# Editing a Nanobody Against a Bet v I Family Protein

The target is a Bet v I/Major latex protein domain-containing protein from flowering plants (Mesangiospermae). The site considered here spans loops and helices, with both hydrophobic and acidic side chains.

Target sequence: MNLKHNLSFLLYIQVIFISTFSPKHTLCSNPLYTFFPFIKIKDLTMGKLEVEVETKSSPDKLWGTIKETPTLFPKIFPDRYKSVEVLEGDGASVGSVLLMKYHETTPGVTFSKERIDEADNANKSLAYTVIEGEILALYPTFNAKLQVVPKGDGSLVKWSLEYEKASEEVPEPTFIKEFATQTFTGLDAHIQKA

Starting binder, a 121-residue nanobody: QVQLVETGGGSVQAGDSLTLSCAASERKISYYRMGWYRQVPGKEREPVAALRKLGGSANYADSVEGRFTISRDNAKNTMYLRMSSLKPEDTAVYYCAAVFLFSPTDEFEYWGQGTQVTVSS

The two are predicted to dock like this:
């Protein structure tokens, strides 16, 4: 790699950045105001989806099953997963990385790597991010959260996705709502048979 | 919504080759699963070829495997069907079709208007 070319590339980026955010601008021409149109465009590619799934299983049973993803998901969803492997960590704690390998009938994906970002056993909540996989070509930010709360004699699973679209033309990822609903419904059905 | 227009149809002799084009607008084809269907008058539309996954392998109907090749050019926003060794039974209206890449259904949602292919003995 030519060091001279790397320096020229870095200088080019710095010149563009300086020209865009010059401190010489007045209040109406403040760099933050210049930034606002750029942030507004990026905000139009950001979104959130939410789904709530009522289940018959108790919060403790459902939460316990969710934490057993590597061993249970291929068994419960044999048409969806070839395997779920723990690449880093214990598979349930913050920093764990899971490799989801999908069956060939799953449209658009062959795998995903998912990192656990937050795990709270007391509140039965989990946050995780897709860090590798085909989905990132369309949704470069793909962060999910769930919480299991009591509802009646069973549970309510509150699931949400925060995402960034690769461009405004990318469709909203509404398909994931059904994917999530089928997941928690299937976990509930599995528990109820036991 | 993605809009699809087929071109390249026509009348040819048995054994000839044709290449059909499916030009897309309003959306990038890289966001979709895409395929080709055909319809003989009085019959239901039938699948011919489809791309299985993003950048993945293709499926072909048994009747065209080895003779037809589906491909896409993302830069031109166009999908192709190269048809070789054409037979009279390949005579049909050919449609391109698309569905969002991650749709859980195999049902294609977006369709072109079709292009006629006629193969004479």
């Amino acid at each position: 790699m030519n060091l001279k070319h790397n320096l020229s590339f870095l200088l080019y980026i710095q010149v563009i950045f300086i020209s865009t955010f010059s401190p010489k601008h007045t209040l109406c021409s403040n760099p933050l105001y210049t930034f606002f149109p750029f942030i507004k465009i990026k905000d139009l590619t950001m979104g959130k989806l939410e789904v709530e799934v009522e289940t018959k299983s108790s919060p403790d049973k459902l939460w316990g099953t969710i934490k057993e993803t590597p061993t249970l998901f291929p068994k419960i969803f044999p048409d969806r997963y070839k395997s779920v492997e723990v690449l880093e960590g214990d598979g349930a704690s913050v920093g764990s990385v899971l490799l989801m390998k999908y069956h060939e009938t799953t449209p658009g994906v062959t795998f995903s790597k998912e990192r656990i970002d937050e795990a709270d056993n007391a509140n039965k909540s989990l946050a995780y991010t897709v860090i590798e996989g085909e989905i990132l070509a369309l949704y470069p930010t793909f962060n999910a959260k769930l919480q299991v709360v009591p509802k009646g004699d069973g549970s309510l699973v509150k699931w949400s996705l925060e995402y960034e679209k690769a461009s405004e033309e990318v469709p909203e990822p509404t398909f994931i709502k059904e994917f999530a609903t089928q997941t928690f419904t299937g976990l509930d059905a599995h528990i109820q048979k036991a | 919504q993605v809009q699809l227009v087929e071109t390249g149809g026509g009348s040819v002799q048995a054994g000839d080759s044709l290449t059909l084009s499916c030009a897309a607008s309003e959306r990038k084809i890289s966001y979709y699963r895409m395929g080709w269907y055909r319809q003989v008058p009085g019959k239901e539309r039938e699948p011919v070829a489809a791309l299985r996954k993003l950048g993945g392998s293709a499926n072909y109907a048994d009747s065209v495997e080895g003779r037809f090749t589906i491909s896409r050019d993302n830069a031109k926003n166009t999908m192709y069907l190269r048809m070789s060794s054409l037979k009279p039974e390949d005579t049909a209206v050919y449609y391109c079709a698309a569905v969002f890449l991650f749709s859980p259904t195999d049902e294609f949602e977006y369709w072109g208007q079709g292009t006629q292919v006629t193969v004479s003995s």

Residues are numbered sequentially along each chain, without an antibody numbering scheme. All structures and effects below are computed predictions, untested by experiment. Each step edits the incumbent, the best design so far, and edits carry forward only if the variant replaces it.

## Step 1: L54F and F102L

Binder L54, in CDR2, grazes target G108. Binder F102, in CDR3, rests on a largely hydrophobic target patch: G108, V109, I135, L138, Y139 and F175. With L54F and F102L, predicted association deteriorates, and the incumbent stays.

No reliable pose emerges. The smaller leucine may cover the patch poorly, but either edit could be responsible.

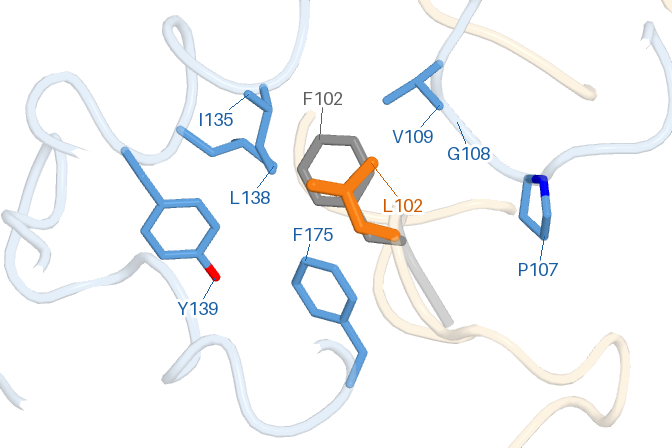
Binder F102L, with the old side chain gray and the new one orange, among blue target residues including I135, L138 and F175. These views use one predicted model apiece and draw its polar contacts as dashes; some don't hold up in repeat predictions, and the text doesn't count them.

## Step 2: G56S and F100W

Binder G56, in CDR2, has no steady contact, while F100, in CDR3, lies against target P171. With G56S and F100W installed, the binder is expected to prove inferior, so both are dropped.

Its placement is uncertain, leaving no contacts to explain the decline.

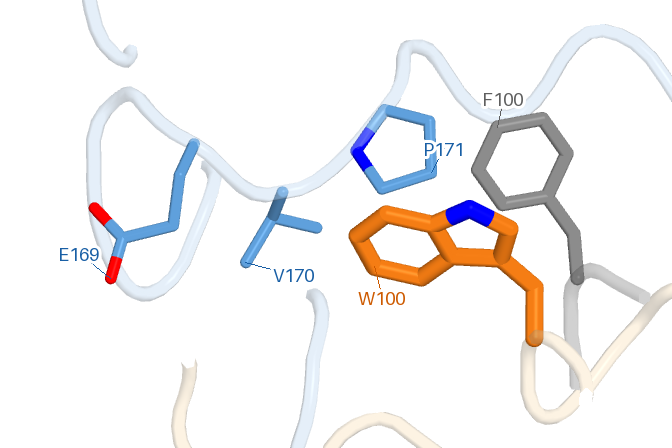
Binder F100W beside target E169, V170 and P171.

## Step 3: E26R and F102Y

Binder E26, in CDR1, brushes target E169, and binder F102 covers the hydrophobic patch. On this prediction, E26R with F102Y would make binding weaker, and neither is kept.

The variant has no dependable pose. Burying tyrosine's hydroxyl among nonpolar groups may be costly, though the charge reversal could also matter.

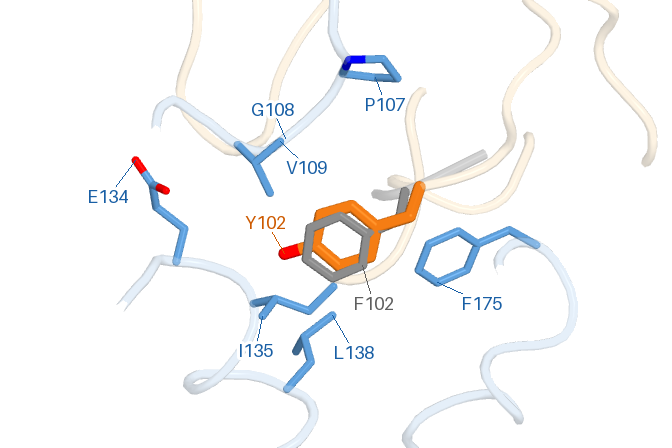
Binder F102Y near target V109, I135, L138 and F175.

## Step 4: L54T and F102L

Binder L54 skims target G108, with binder F102 on the patch. The binder bearing L54T and F102L is predicted to underperform the incumbent and is discarded.

Again the pose is unresolved. F102L has now fared poorly alongside two different residues at binder position 54, which casts suspicion on it without isolating it.

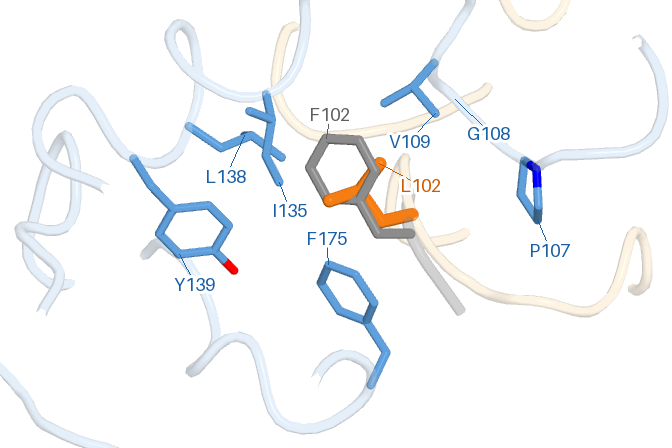
Binder F102L near target I135, L138, Y139 and F175.

## Step 5: K53G and F100W

Binder K53, in CDR2, leans on target E104, and binder F100 on target P171. The K53G and F100W variant is predicted to engage the target far more strongly, and it becomes the incumbent.

The pose shifts. Binder W100 spreads over target E169, V170 and P171, while binder G53 lightly touches target G108, T110 and E134. Binder Y31 trades target E169 for A166. Since F100W also appeared in step 2, it does not guarantee a gain. Removing the lysine may allow a seating that suits the broad indole ring.

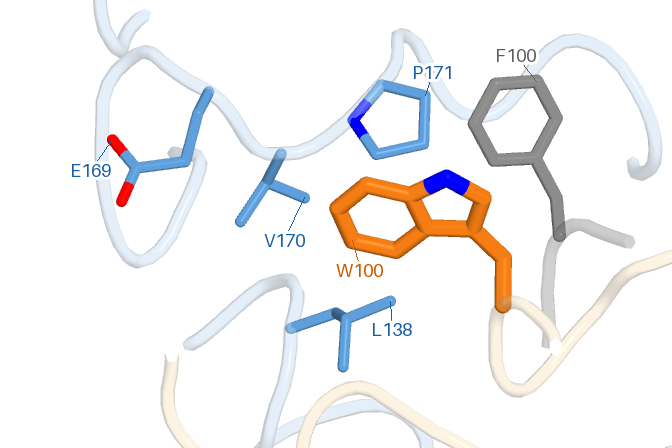
Binder F100W with target L138, E169, V170 and P171.

## Step 6: Y31F and F102K

Binder Y31, in CDR1, contacts target L138, A166 and V170 and hydrogen-bonds to target S167. Binder F102 covers the patch and now target E134. With Y31F and F102K, predicted association deteriorates sharply, and the incumbent stands.

No trustworthy pose is found. Losing a hydrogen-bonding hydroxyl and putting a charge against hydrophobic residues are both plausible costs.

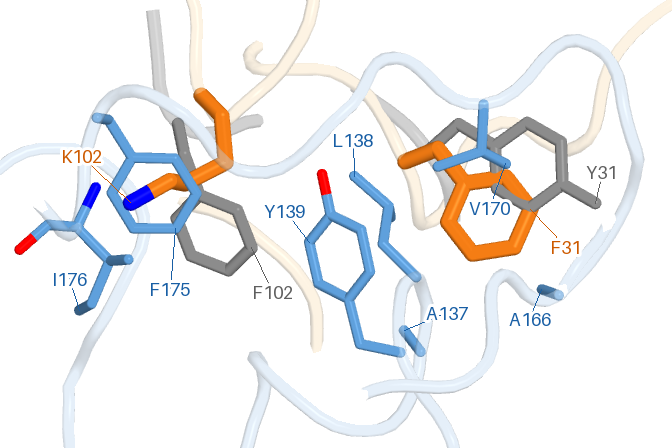
Binder F102K and Y31F, overlaid on the earlier pose, near target L138, Y139, V170 and F175.

## Step 7: R27E and P104S

Binder R27, in CDR1, lies along target E169, and binder P104, in CDR3, grazes target P107. With R27E and P104S installed, the binder is expected to prove far inferior, and both are rejected.

The model cannot place it reliably. The new glutamate may repel target E169, and losing proline may loosen CDR3.

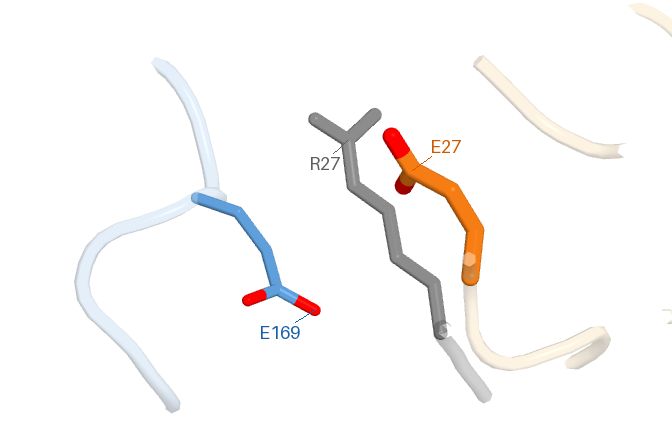
Binder R27E beside target E169.

## Step 8: L54G and F102I

Binder L54 now rests against target E134, while binder F102 spans the patch. On this prediction, L54G with F102I would make binding stronger, and both carry forward.

Binder I102 settles against target L138, Y139, P171 and F175. Binder R33 gains contact with target P107, and binder W100 with target L138, while binder G54 only brushes target G108 and E134. A compact, branched hydrophobe and a trimmed CDR2 may let neighboring residues fit closer, although the edits cannot be credited separately.

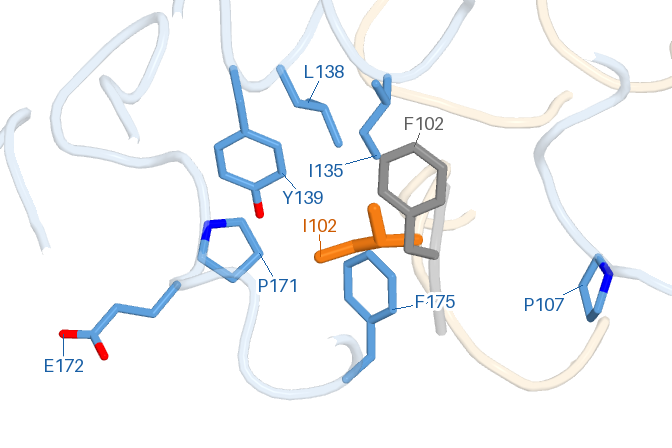
Binder F102I among target L138, Y139, P171 and F175.

## Step 9: T105S and D106N

Neither T105 nor D106, in the binder's CDR3, contacts the target steadily. The binder bearing T105S and D106N is predicted to perform about like the incumbent, which is retained.

Binder S105 stays free and N106 grazes target P107. Hydrogen bonds appear between binder R52 and the target E104 backbone, and between the binder G54 backbone and target E134, without evident benefit. The edited positions seem peripheral enough to tolerate conservative changes.

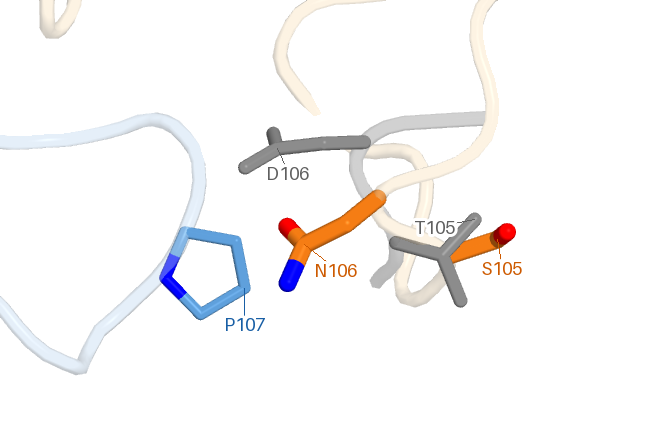
Binder D106N and T105S near target P107.

## Step 10: S103G and P104K

Binder S103 and P104 both touch target P107 lightly. The S103G and P104K variant is predicted to engage the target less strongly and is set aside.

Binder G103 has no steady contact, and K104 skims target T174. Binder I102 gains target V109 and I135 but loses Y139. A more flexible CDR3 may position the isoleucine less well.

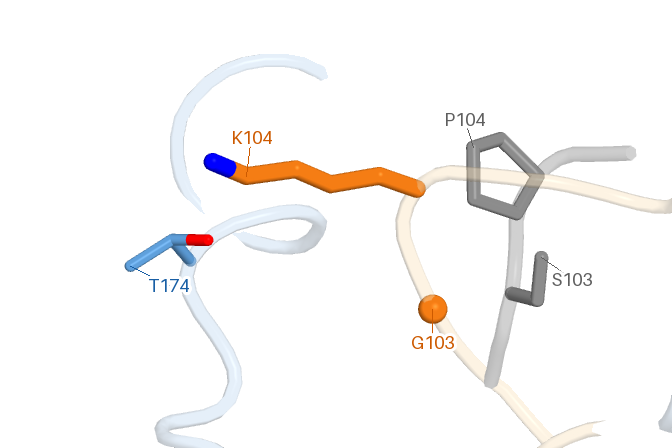
Binder P104K and S103G near target T174, with the old binder overlaid on the new pose.

## Step 11: Y31N and R33T

Binder Y31 contacts target A137, L138, A166 and V170 and hydrogen-bonds to S167. Binder R33, also in CDR1, lies on target P107 and G108. With Y31N and R33T, predicted association deteriorates greatly, so neither survives.

The pose is uncertain. Both replacements are shorter and probably cannot reach the same surfaces.

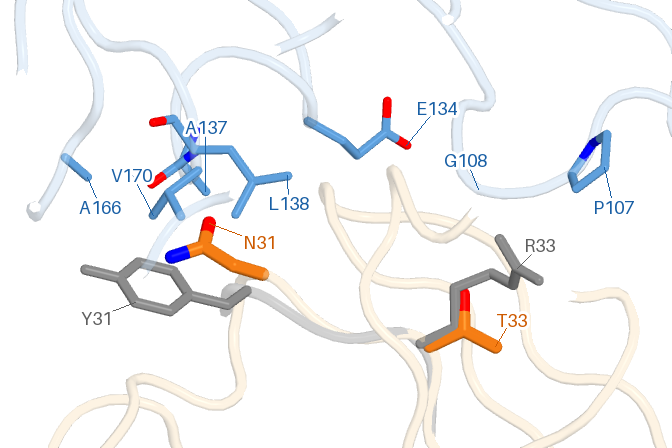
Binder Y31N and R33T, overlaid on the earlier pose, near target P107, G108, L138 and V170.

## Step 12: Y31R and R52L

Binder Y31 occupies its niche by target L138 and S167. Binder R52, in CDR2, hydrogen-bonds to the backbone of target Y102 and H103 and contacts target E104 and T110. With Y31R and R52L installed, the binder is expected to prove much inferior, and the incumbent remains.

No credible pose results. Leucine's side chain cannot hydrogen-bond, and arginine probably suits the tyrosine's mostly nonpolar niche poorly.

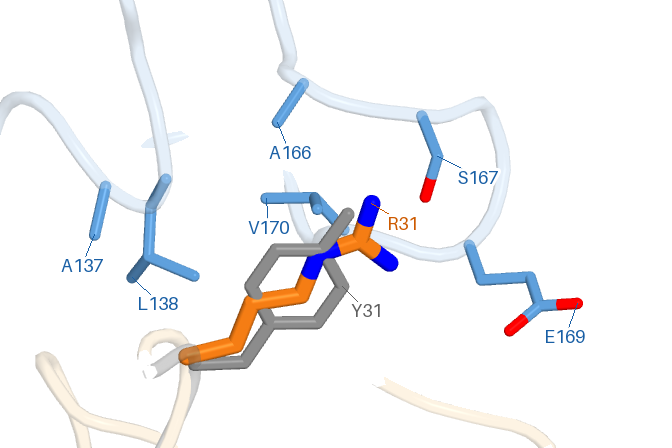
Binder Y31R, overlaid on the earlier pose, near target L138, A166, S167 and V170.

## Step 13: R52W and I102Y

Binder R52 holds the target loop around H103, and binder I102 meets target L138, Y139, P171 and F175. On this prediction, R52W with I102Y would make binding far weaker, and both are dropped.

The pose shifts, leaving binder W52 just brushing target E104. Binder Y102 hydrogen-bonds to the target P107 backbone and contacts target P107, I135, L138 and F175. Binder Y31 exchanges target A137 and A166 for E169, and binder R33 loses target P107. The bulky rings seem to disrupt more than the new bond repays.

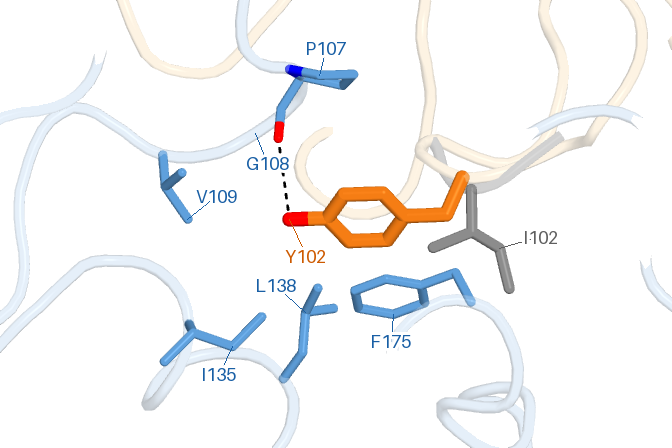
Binder I102Y near target P107, I135, L138 and F175, with the old binder overlaid on the new pose.

## Step 14: Y31F and S103G

Binder Y31 hydrogen-bonds to target S167 from its niche, and binder S103 grazes target P107. The binder bearing Y31F and S103G is predicted to fall far below the incumbent and is discarded.

Binder F31 keeps target L138, A166 and V170 but loses A137 and the S167 bond. Binder G103 skims target F175, and binder I102 slides from target L138 and Y139 to V109 and I135. The missing hydroxyl probably matters, but so may the glycine, which accompanied a similar slide in step 10.

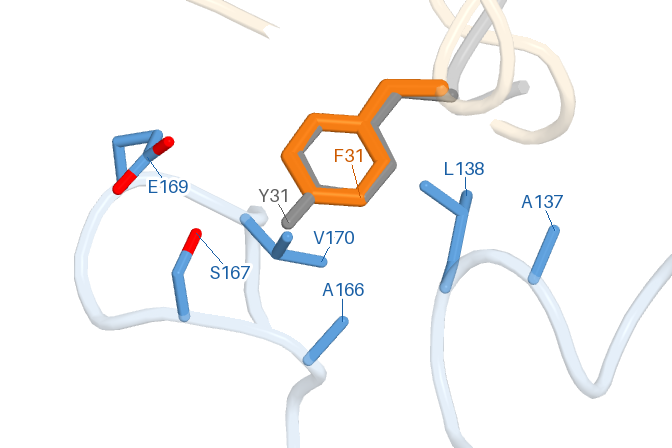
Binder Y31F beside target A137, L138, A166, S167 and V170.

## Step 15: G53H and G54H

Binder G53 and G54 lightly touch target G108 and E134, with G53 also brushing target T110. The G53H and G54H variant is predicted to engage the target far less strongly, so the glycines stay.

Binder H53 hydrogen-bonds to the backbone of target G108 and V109 and also presses on T110 and E134, while binder H54 grazes target E134. However, the pose shifts, and binder R52 loses its bond to target H103 and its packing against T110. Added bulk may push CDR2 out of place despite the new contacts.

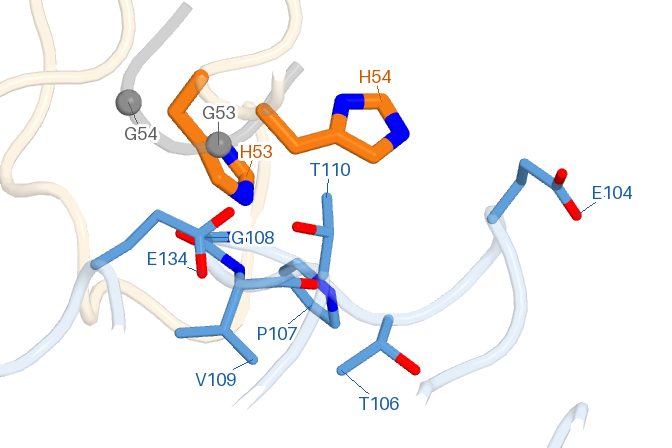
Binder G53H and G54H near target G108, V109, T110 and E134.

## Step 16: R52Y and L101W

Binder R52 bonds to the backbone of target Y102 and H103, while binder L101, in CDR3, rests on target G108, E134 and L138. With R52Y and L101W, predicted association deteriorates severely, and neither is kept.

No pose can be trusted. Tyrosine may fail to reproduce arginine's hydrogen bonds, and tryptophan may overfill leucine's space.

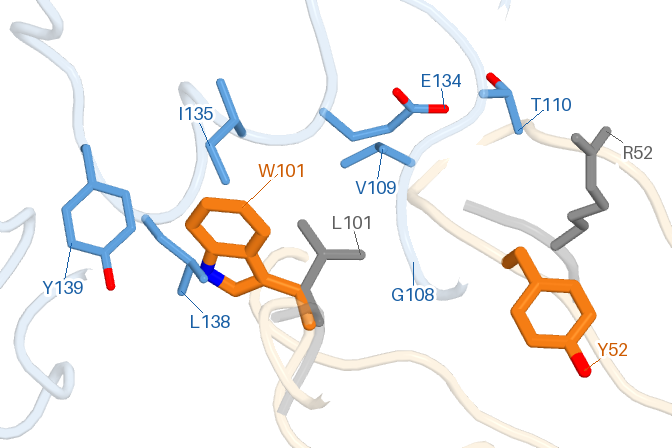
Binder L101W and R52Y, overlaid on the earlier pose, near target G108, T110, E134 and L138.

## Step 17: S30V and D106N

Binder S30, in CDR1, just reaches target A137, and binder D106 has no steady partner. With S30V and D106N installed, the binder is expected to prove superior, and it becomes the incumbent.

Binder V30 sits against target A137, and binder N106 brushes target P107. The binder G54 backbone bonds to target E134, and binder L101 gains target V109. Binder R52 loses its bond to target H103, and binder W100 leaves target L138. Since D106N brought no clear gain in step 9, valine's nonpolar contact is the likelier cause, though S30V is not tried alone.

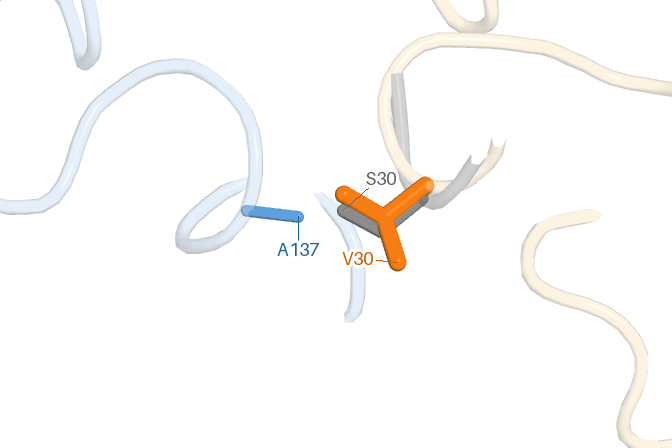
Binder S30V beside target A137.

## Step 18: Y31E and L101N

Binder Y31 fills its niche and bonds to target S167, while binder L101 contacts target V109, E134 and L138. On this prediction, Y31E with L101N would make binding much weaker, and both are rejected.

Binder E31 retains only target L138, binder N101 meets only target G108, and binder G54 loses its bond to target E134. New polar contacts, including a salt bridge from binder R27 to target E169, apparently cannot replace the lost hydrophobic packing.

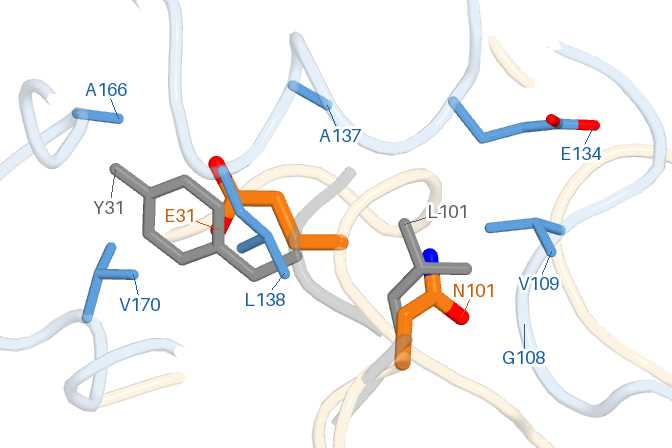
Binder Y31E and L101N near target G108, V109, E134, L138 and V170.

## What the target wants

The best design comes from step 17 and carries S30V, K53G, L54G, F100W, F102I and D106N. It is predicted to bind far better than the starting nanobody, with a confidently modelled interface.

Final sequence: QVQLVETGGGSVQAGDSLTLSCAASERKIVYYRMGWYRQVPGKEREPVAALRGGGGSANYADSVEGRFTISRDNAKNTMYLRMSSLKPEDTAVYYCAAVWLISPTNEFEYWGQGTQVTVSS

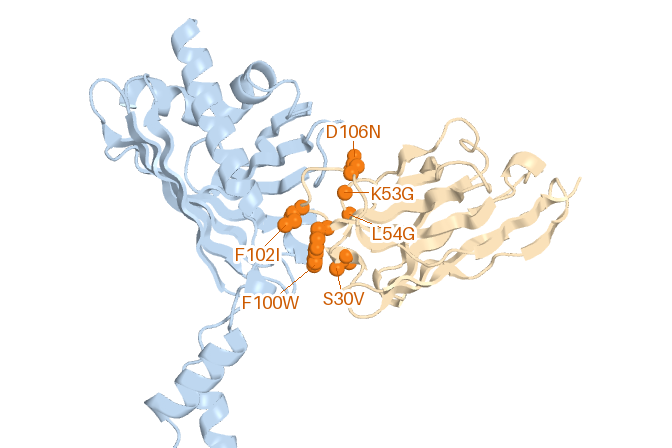
The final complex, with the target pale blue, the binder pale orange and side chains that differ from the start as orange spheres.

The predictions favor a hydrophobic CDR3: binder W100 on target V170 and P171, binder L101 on target V109, E134 and L138, and binder I102 on target L138, Y139, P171 and F175. In CDR1, they favor tyrosine at 31, with its ring against target L138 and V170 and its hydrogen bond to target S167. Around it sit a small hydrophobe at binder position 30 and arginines at 27 and 33, facing target A137, E169 and G108 respectively. In CDR2, they favor arginine at 52 to bond to the target's loop backbone, followed by glycines at 53 and 54.

Because the edits come in pairs, individual preferences remain inferences. With that caution, the predictions argue against replacing binder Y31 or R52, making position 27 acidic, putting bulky rings at 53 and 54, or loosening the loop at S103 and P104. They also disfavor an oversized or polar side chain at binder position 101, and a charged or hydroxyl-bearing one at 102.